# Mutations in a minibinder against a bacterial oxidoreductase domain protein

The target is a bacterial pyridine nucleotide-disulphide oxidoreductase dimerisation domain-containing protein.

Target sequence: MRYDFIPTAVFTDPSIGTVGYSEAQAREEFGEVAVYRSAFRPLKHTLSGSTERALVKLVVDTASDRVVGLHIVGQDAGEIVQGFAVAIKAGATKAVFDSTIGIHPTLAEEIVTLRNPVASPASALDI

Starting binder sequence: HPPLTAAQEVRVLQRRRRITQRQIRAERDRGAKRRLEAKLEFIEEAIPVLQVEDAQDRAARGEQ

The predicted pose of the binder on its target:
Amino acid sequence: MRYDFIPTAVFTDPSIGTVGYSEAQAREEFGEVAVYRSAFRPLKHTLSGSTERALVKLVVDTASDRVVGLHIVGQDAGEIVQGFAVAIKAGATKAVFDSTIGIHPTLAEEIVTLRNPVASPASALDI
Amino acid sequence: HPPLTAAQEVRVLQRRRRITQRQIRAERDRGAKRRLEAKLEFIEEAIPVLQVEDAQDRAARGEQ
């Protein structure tokens, strides 16, 4: 396999977890990709007045619909990405993610509820 | 013990960016280097997102 889908984590506060392709790497490998990204404040932190945020990002190869990258900043990022790494290695599609019911409230439920891709940087640069 | 502020989160990510850049320069294995590059790309994306939130949170609280 040209990309081995090894999950990694940095156990700081906030934690960082990554598995698979970055957006740039996926565009190089697959061409057209869809990127889904959300920055949000977990409900617990909002009620306490905390400014802590989480950021999740999915990278999808549009030709195969495979999720080829998952990147997280936030609480428990390493634990979350470890679970999703199995699904990604097995070839899970964005359709499979979309059909998966999220556990409310969790940080990880955001990963299966992303619906609107962000604009492509390559398209913006074509002007 | 209060949770981190957005400013503290930014500083943590800025340190991780520098460490990751150093790791990339030292890494000889092509696969491991590509994984570090993917991590760096995400860290660089996350920093400005949290910087915007910090400015908004400070303004909302009137913090100086």

All complexes here are computer models, and all outcomes are predicted from them rather than measured.

## R16Y

Binder Arg16, in helix 1, lies against target Val10, Thr12 and Ile16. What happens with tyrosine there?

The variant ranks level with the starting design, which remains the current lead. Tyr16 keeps target Val10 and Thr12 but loses Ile16, suggesting that arginine's charge is dispensable.

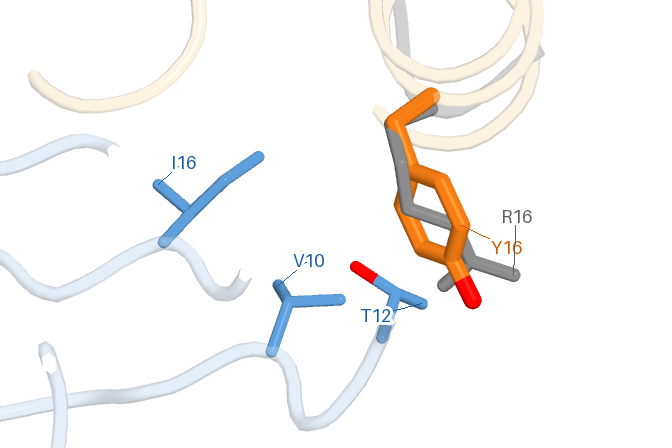
R16Y with target Val10, Thr12 and Ile16, with the old side chain gray, the new one orange and target residues blue. Dashes in these pictures mark polar contacts in a single prediction; the text follows the consensus of the predictions, so the two can differ.

## A38G and E41D

In binder helix 2, Ala38 touches target Ser22, while Glu41 hydrogen-bonds to that serine and the backbone of target Glu23 and Ala24. What if both shrink?

Predicted binding is about the same, and neither mutation is kept. Gly38 only grazes the target. Asp41 loses the backbone bonds but still hydrogen-bonds to Ser22, which may suffice.

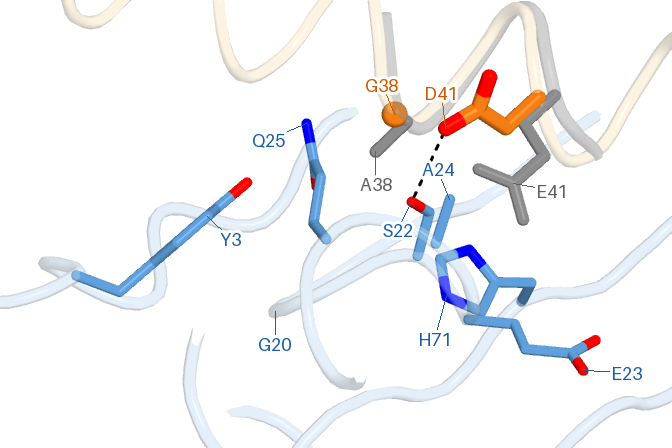
A38G and E41D near target Ser22, Glu23, Ala24 and Gln25.

## R35M

Binder Arg35, in helix 2, forms a salt bridge with target Asp4 and touches Ile6. How does methionine compare?

It ranks about equally, so arginine stays. Met35 rests against target Tyr3 and Ile6, and this nonpolar contact may offset the lost salt bridge.

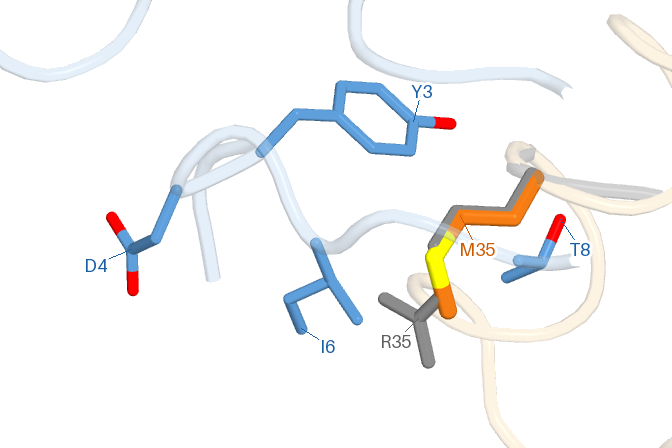
R35M beside target Tyr3, Asp4 and Ile6.

## V12R and D57E

Binder Val12, in helix 1, touches target Pro14, and binder Asp57, in helix 2, pairs with target Arg41. What do longer side chains do?

The modelled interface holds steady, and the current lead stands. Arg12 contacts target Asp13 and Pro14, while Glu57 pairs with target Arg53, apparently trading one salt bridge for another.

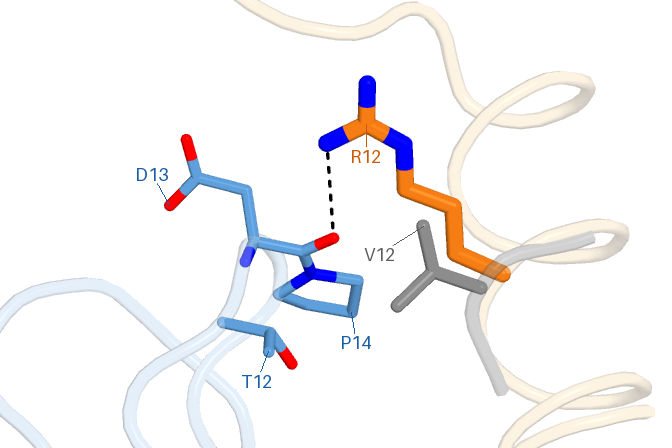
V12R beside target Thr12, Asp13 and Pro14.

## E41Q and E53I

Binder Glu41 hydrogen-bonds to target residues Ser22 through Ala24, and binder Glu53, further along helix 2, pairs with target Arg53. What if both lose their charge?

The variant is predicted to bind far worse and is dropped. It cannot be placed reliably on the target, so its contacts are unknown. Glutamine may suit the backbone NH groups of that stretch less than a carboxylate does, but this trial isolates neither mutation.

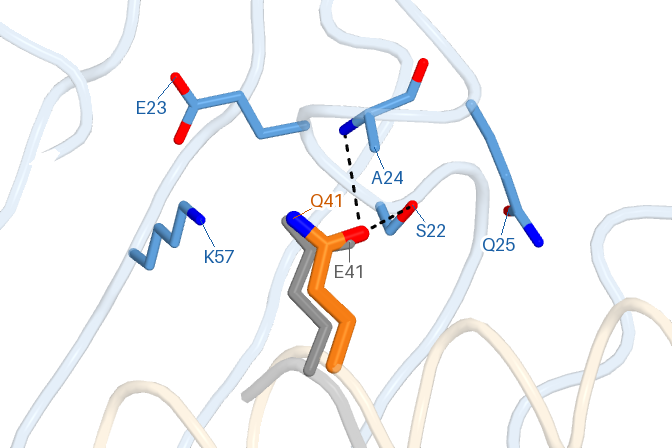
E41Q with target Ser22, Glu23, Ala24 and Lys57.

## R16H

How does histidine fare in place of binder Arg16, which meets target Val10, Thr12 and Ile16?

The mutation is computed to be neutral and is not kept. Like tyrosine, histidine retains Val10 and Thr12 without Ile16, so a ring seems to offer no advantage.

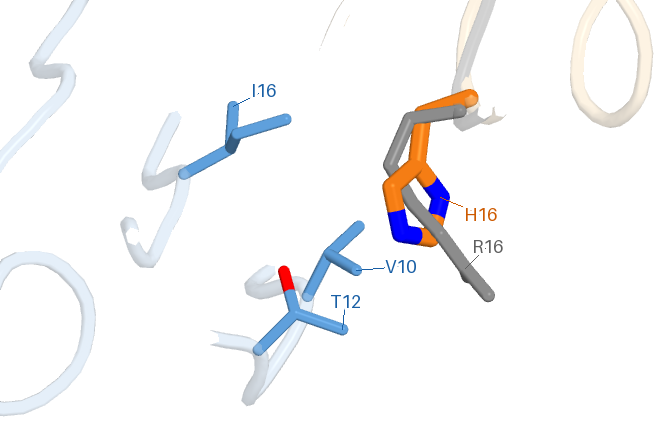
R16H beside target Val10, Thr12 and Ile16.

## E41R

Binder Glu41 hydrogen-bonds to the start of a target helix, yet sits near the like charge of target Glu23. What does reversing its charge do?

The variant ranks far worse, so glutamate stays. No dependable binding pose emerges. Exposed NH groups at the start of a helix generally favor an acid, which probably matters more than repulsion from Glu23.

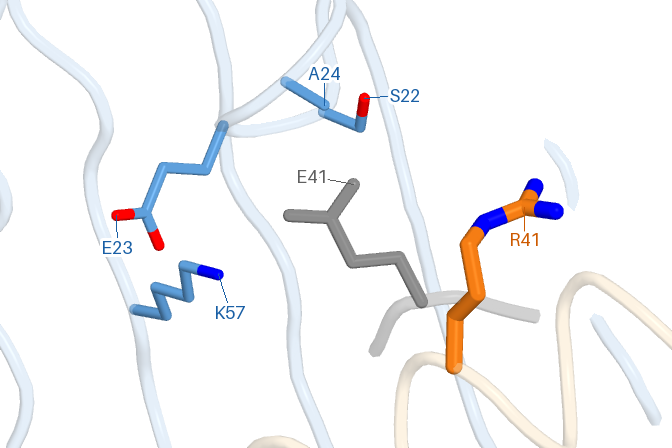
E41R with target Ser22, Glu23, Ala24 and Lys57.

## L4N and E45R

Leu4, in the binder's opening loop, touches target Asp13 and Glu52. Binder Glu45, in helix 2, forms salt bridges with target Arg37 and Lys57. What follows when they become asparagine and arginine?

This is expected to be a far weaker binder and is set aside. Its placement on the target is uncertain. Arg45 would plausibly repel the two basic partners, though losing the leucine may contribute.

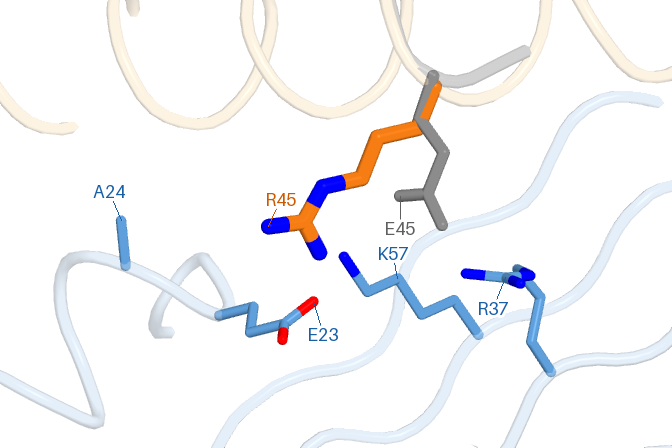
E45R, with the variant laid onto the earlier design's pose, near target Glu23, Arg37 and Lys57.

## E37Q

Binder Glu37, in helix 2, only brushes target Gln25. Does its charge matter?

The ranking hardly moves, and the current lead is unchanged. Gln37 makes the same glancing contact, as might be expected at the rim of an interface.

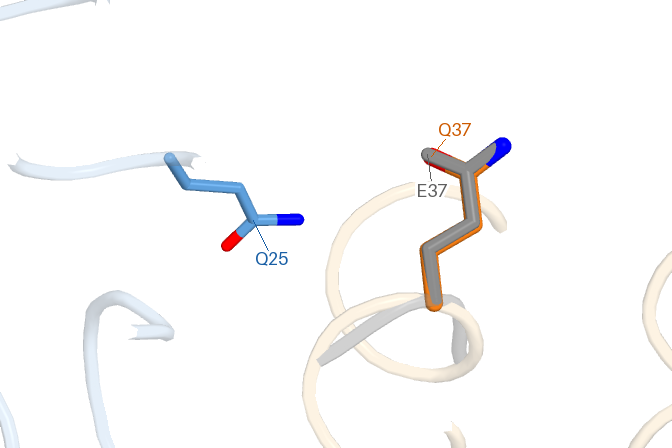
E37Q beside target Gln25.

## E9F and L50V

Binder Glu9, in helix 1, touches target Pro14 and the similarly charged Glu52. Binder Leu50, in helix 2, meets target Arg53. What do phenylalanine and valine bring?

Together they are computed to be neutral, and neither is kept. Phe9 contacts target Pro14, Arg53 and Val73, but Val50 has no lasting contact, and binder Leu4 and Val12 lose packing. Gains and losses may cancel.

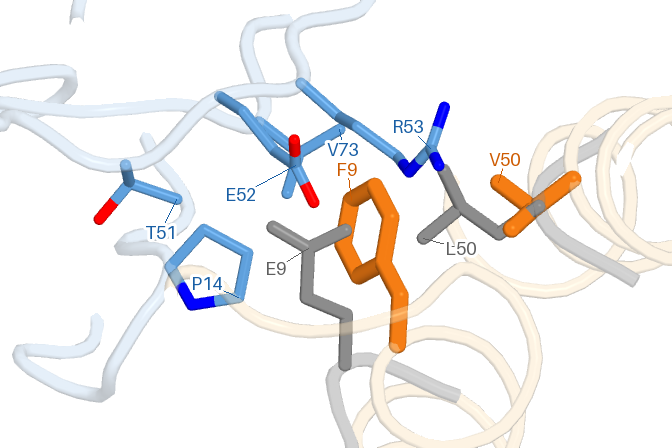
E9F and L50V near target Pro14, Glu52, Arg53 and Val73.

## E45A

Binder Glu45 pairs with target Arg37 and Lys57, close to the acidic Glu23. What if it is trimmed to alanine?

The mutation is computed to be strongly unfavorable and is rejected. The model no longer settles on a reliable pose. Since alanine adds neither bulk nor charge, losing the salt bridges is the likely cause.

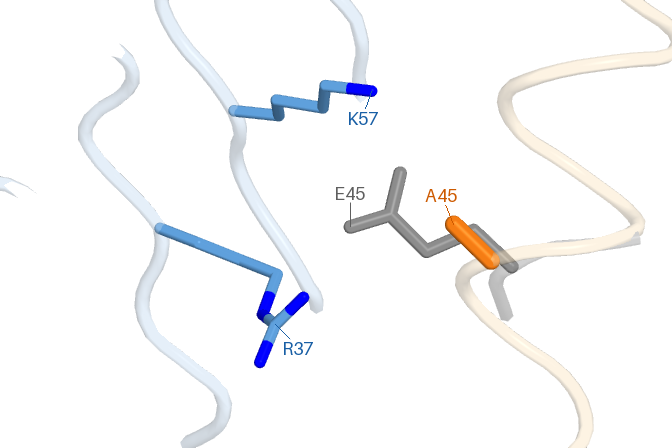
E45A with target Arg37 and Lys57.

## R34L and R35L

In binder helix 2, Arg34 lies against target Gln25, while Arg35 pairs with target Asp4 and touches Ile6. How do two leucines compare?

The modelled interface deteriorates, so both arginines stay. Leu34 keeps a backbone hydrogen bond to Gln25 but now leans on target Met1. Leu35 retains only Ile6, and binder Asp57 loses its bridge to target Arg41. Leucine may compensate less than methionine did at position 35, though either mutation could be responsible.

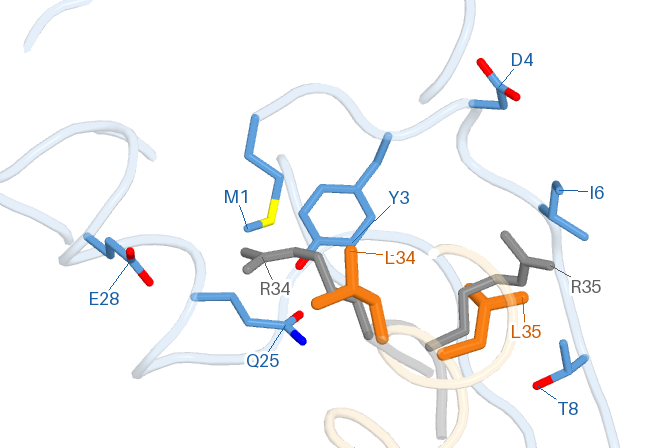
R34L and R35L near target Met1, Asp4, Ile6 and Gln25.

## R16Q

Binder Arg16 spans target Val10, Thr12 and Ile16. What does glutamine do in its place?

The variant is predicted to bind better and becomes the current lead, carrying R16Q forward. Gln16 keeps those contacts, including the Ile16 contact that both rings lost. A flexible, uncharged side chain may suit this largely nonpolar patch. Binder His1 also gains a hydrogen bond to target Asp13, and binder Glu9 reaches target Arg53, so the benefit may be partly indirect.

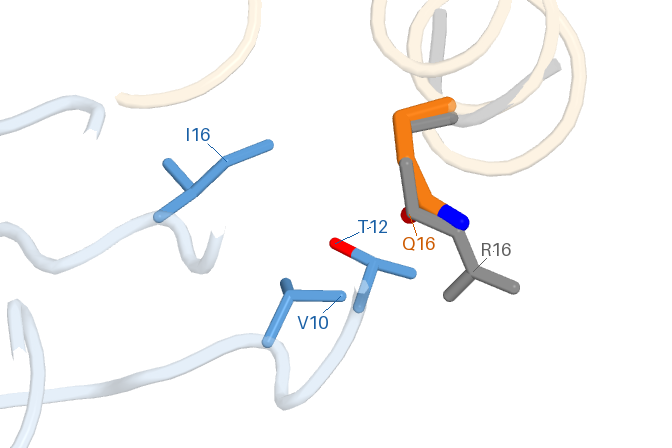
R16Q beside target Val10, Thr12 and Ile16.

## L13F

In the current lead, Leu13 of helix 1 nestles against target Ile16 and Val73. How does phenylalanine fare there?

It ranks worse, and leucine stays. Phe13 adds target Pro14, but binder Glu9 loses its hold on target Arg53, and binder His1 its packing against target Asp13. The bulkier ring may displace its neighbors.

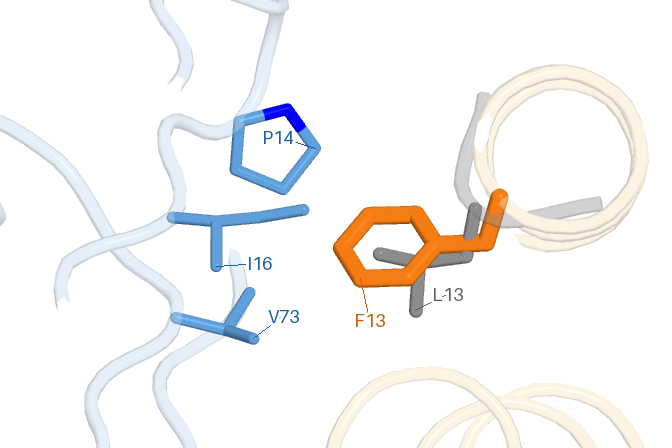
L13F beside target Pro14, Ile16 and Val73.

## L4D and F42N

Binder Leu4 touches target Asp13 and shares a backbone hydrogen bond with Glu52. Binder Phe42, in helix 2, sits among target Leu55, Lys57, His71, Ile72 and Val73. What if both turn polar?

The result is expected to be a weaker binder and is discarded. Asp4 loses steady contact. Asn42 hydrogen-bonds to target Thr18 and the backbone of Gly17 and Ile72, but packs only against His71. These bonds may not repay the lost nonpolar burial, although the two mutations cannot be separated.

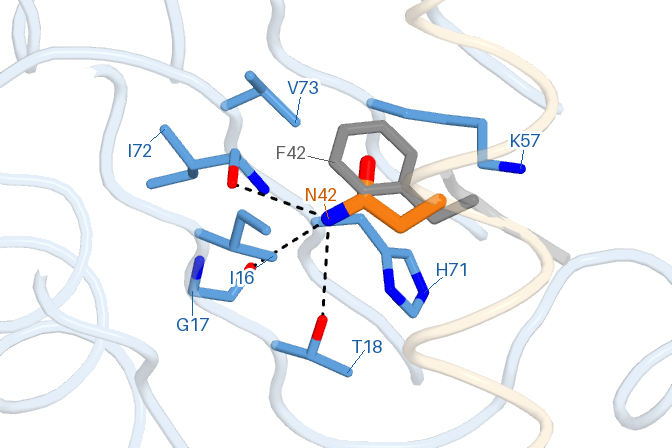
F42N among target Gly17, Thr18, His71, Ile72 and Val73.

## E9D

Binder Glu9 now touches target Pro14, Glu52 and Arg53, hydrogen-bonding to the backbone of the last. What does a shorter acid change?

Predicted binding is much the same, so Glu9 remains. Asp9 touches only Pro14, and relief from Glu52's like charge may balance the lost contacts.

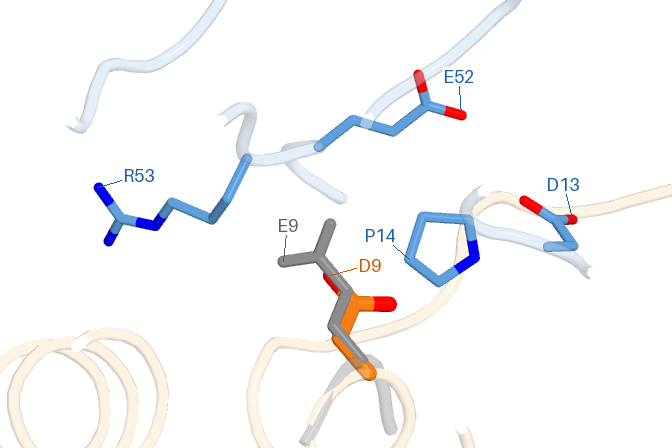
E9D near target Pro14, Glu52 and Arg53.

## E45D

Binder Glu45 bridges target Arg37 and Lys57. How does aspartate compare?

It ranks about the same and is not adopted. Asp45 preserves both salt bridges. Alongside the alanine trial, this suggests that charge matters more here than length.

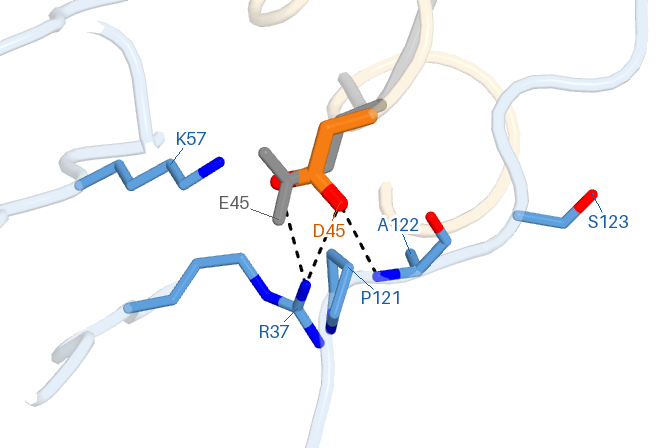
E45D beside target Arg37 and Lys57.

## K39L

Binder Lys39, in helix 2, lies along target Val10 and Thr18. What happens with leucine?

The mutation is computed to be neutral, and lysine stays. Leu39 keeps both contacts and adds target Ile16, but binder Leu13 loses target Val73 and binder Gln16 loses target Thr12. Packing seems merely redistributed.

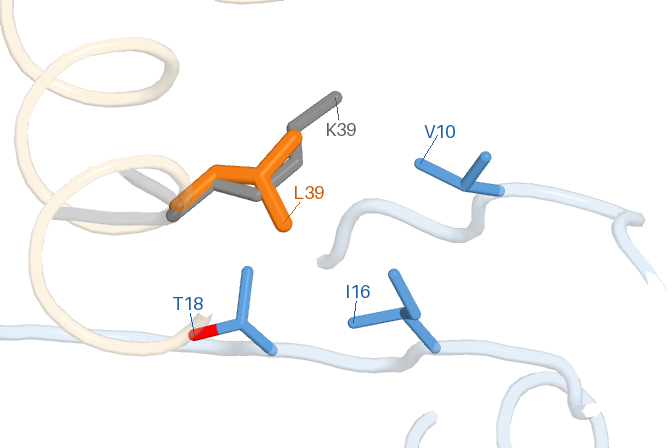
K39L beside target Val10, Ile16 and Thr18.

## L50F and E53Q

Binder Leu50 touches target Arg53, while binder Glu53 now only skims target Ala39 and Arg53. What do phenylalanine and glutamine do here?

The modelled interface improves, and both mutations join the current lead. Phe50 extends across target Arg53, Ala54, Leu55 and Val73, and Gln53 hydrogen-bonds to target Arg53. Broader nonpolar burial and the new bond may both help, but neither mutation is tested alone.

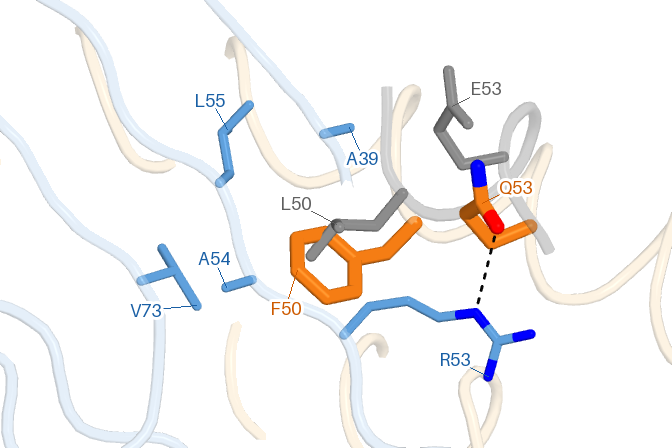
L50F and E53Q near target Arg53, Ala54, Leu55 and Val73.

## R16Q, L50F and E53Q together

The best design overall carries these three mutations. It ranks far better than the start, and its interface is predicted with confidence.

Final binder sequence: HPPLTAAQEVRVLQRQRRITQRQIRAERDRGAKRRLEAKLEFIEEAIPVFQVQDAQDRAARGEQ

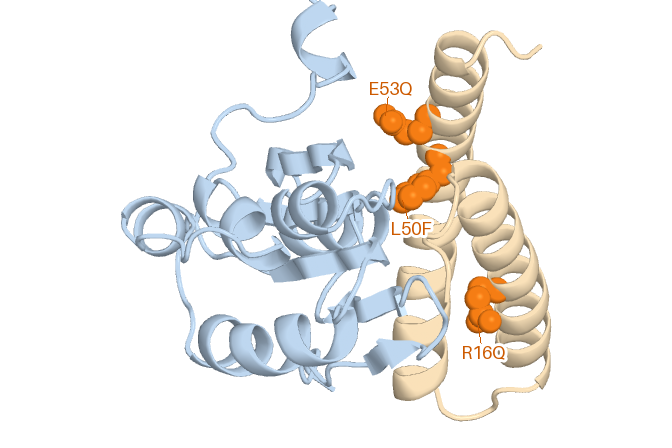
The final complex, with the target pale blue, the binder pale orange and side chains that differ from the start as orange spheres.

## What does this target want from a binder?

The predictions favor two acidic anchors on binder helix 2. Position 41 meets the start of the target helix beside Ser22, and position 45 pairs with target Arg37 and Lys57. Aspartate is tolerated at either, whereas every variant lacking one of these acids ranks far worse.

They also favor nonpolar cover over target Ile16, Leu55 and Val73, supplied by binder Leu13, Phe42, Ile43 and Phe50, although Ile43 is untested and the evidence for both rings comes from paired mutations. Glutamine is preferred at binder position 16 and, together with Phe50, at 53. Binder positions 9, 12, 37 and 39 appear more forgiving.

The models argue against removing or reversing either anchor's charge, enlarging binder Leu13 to phenylalanine, making Leu4 and Phe42 polar together, or replacing both Arg34 and Arg35 with leucine. A new contact is best judged alongside the contacts lost around it.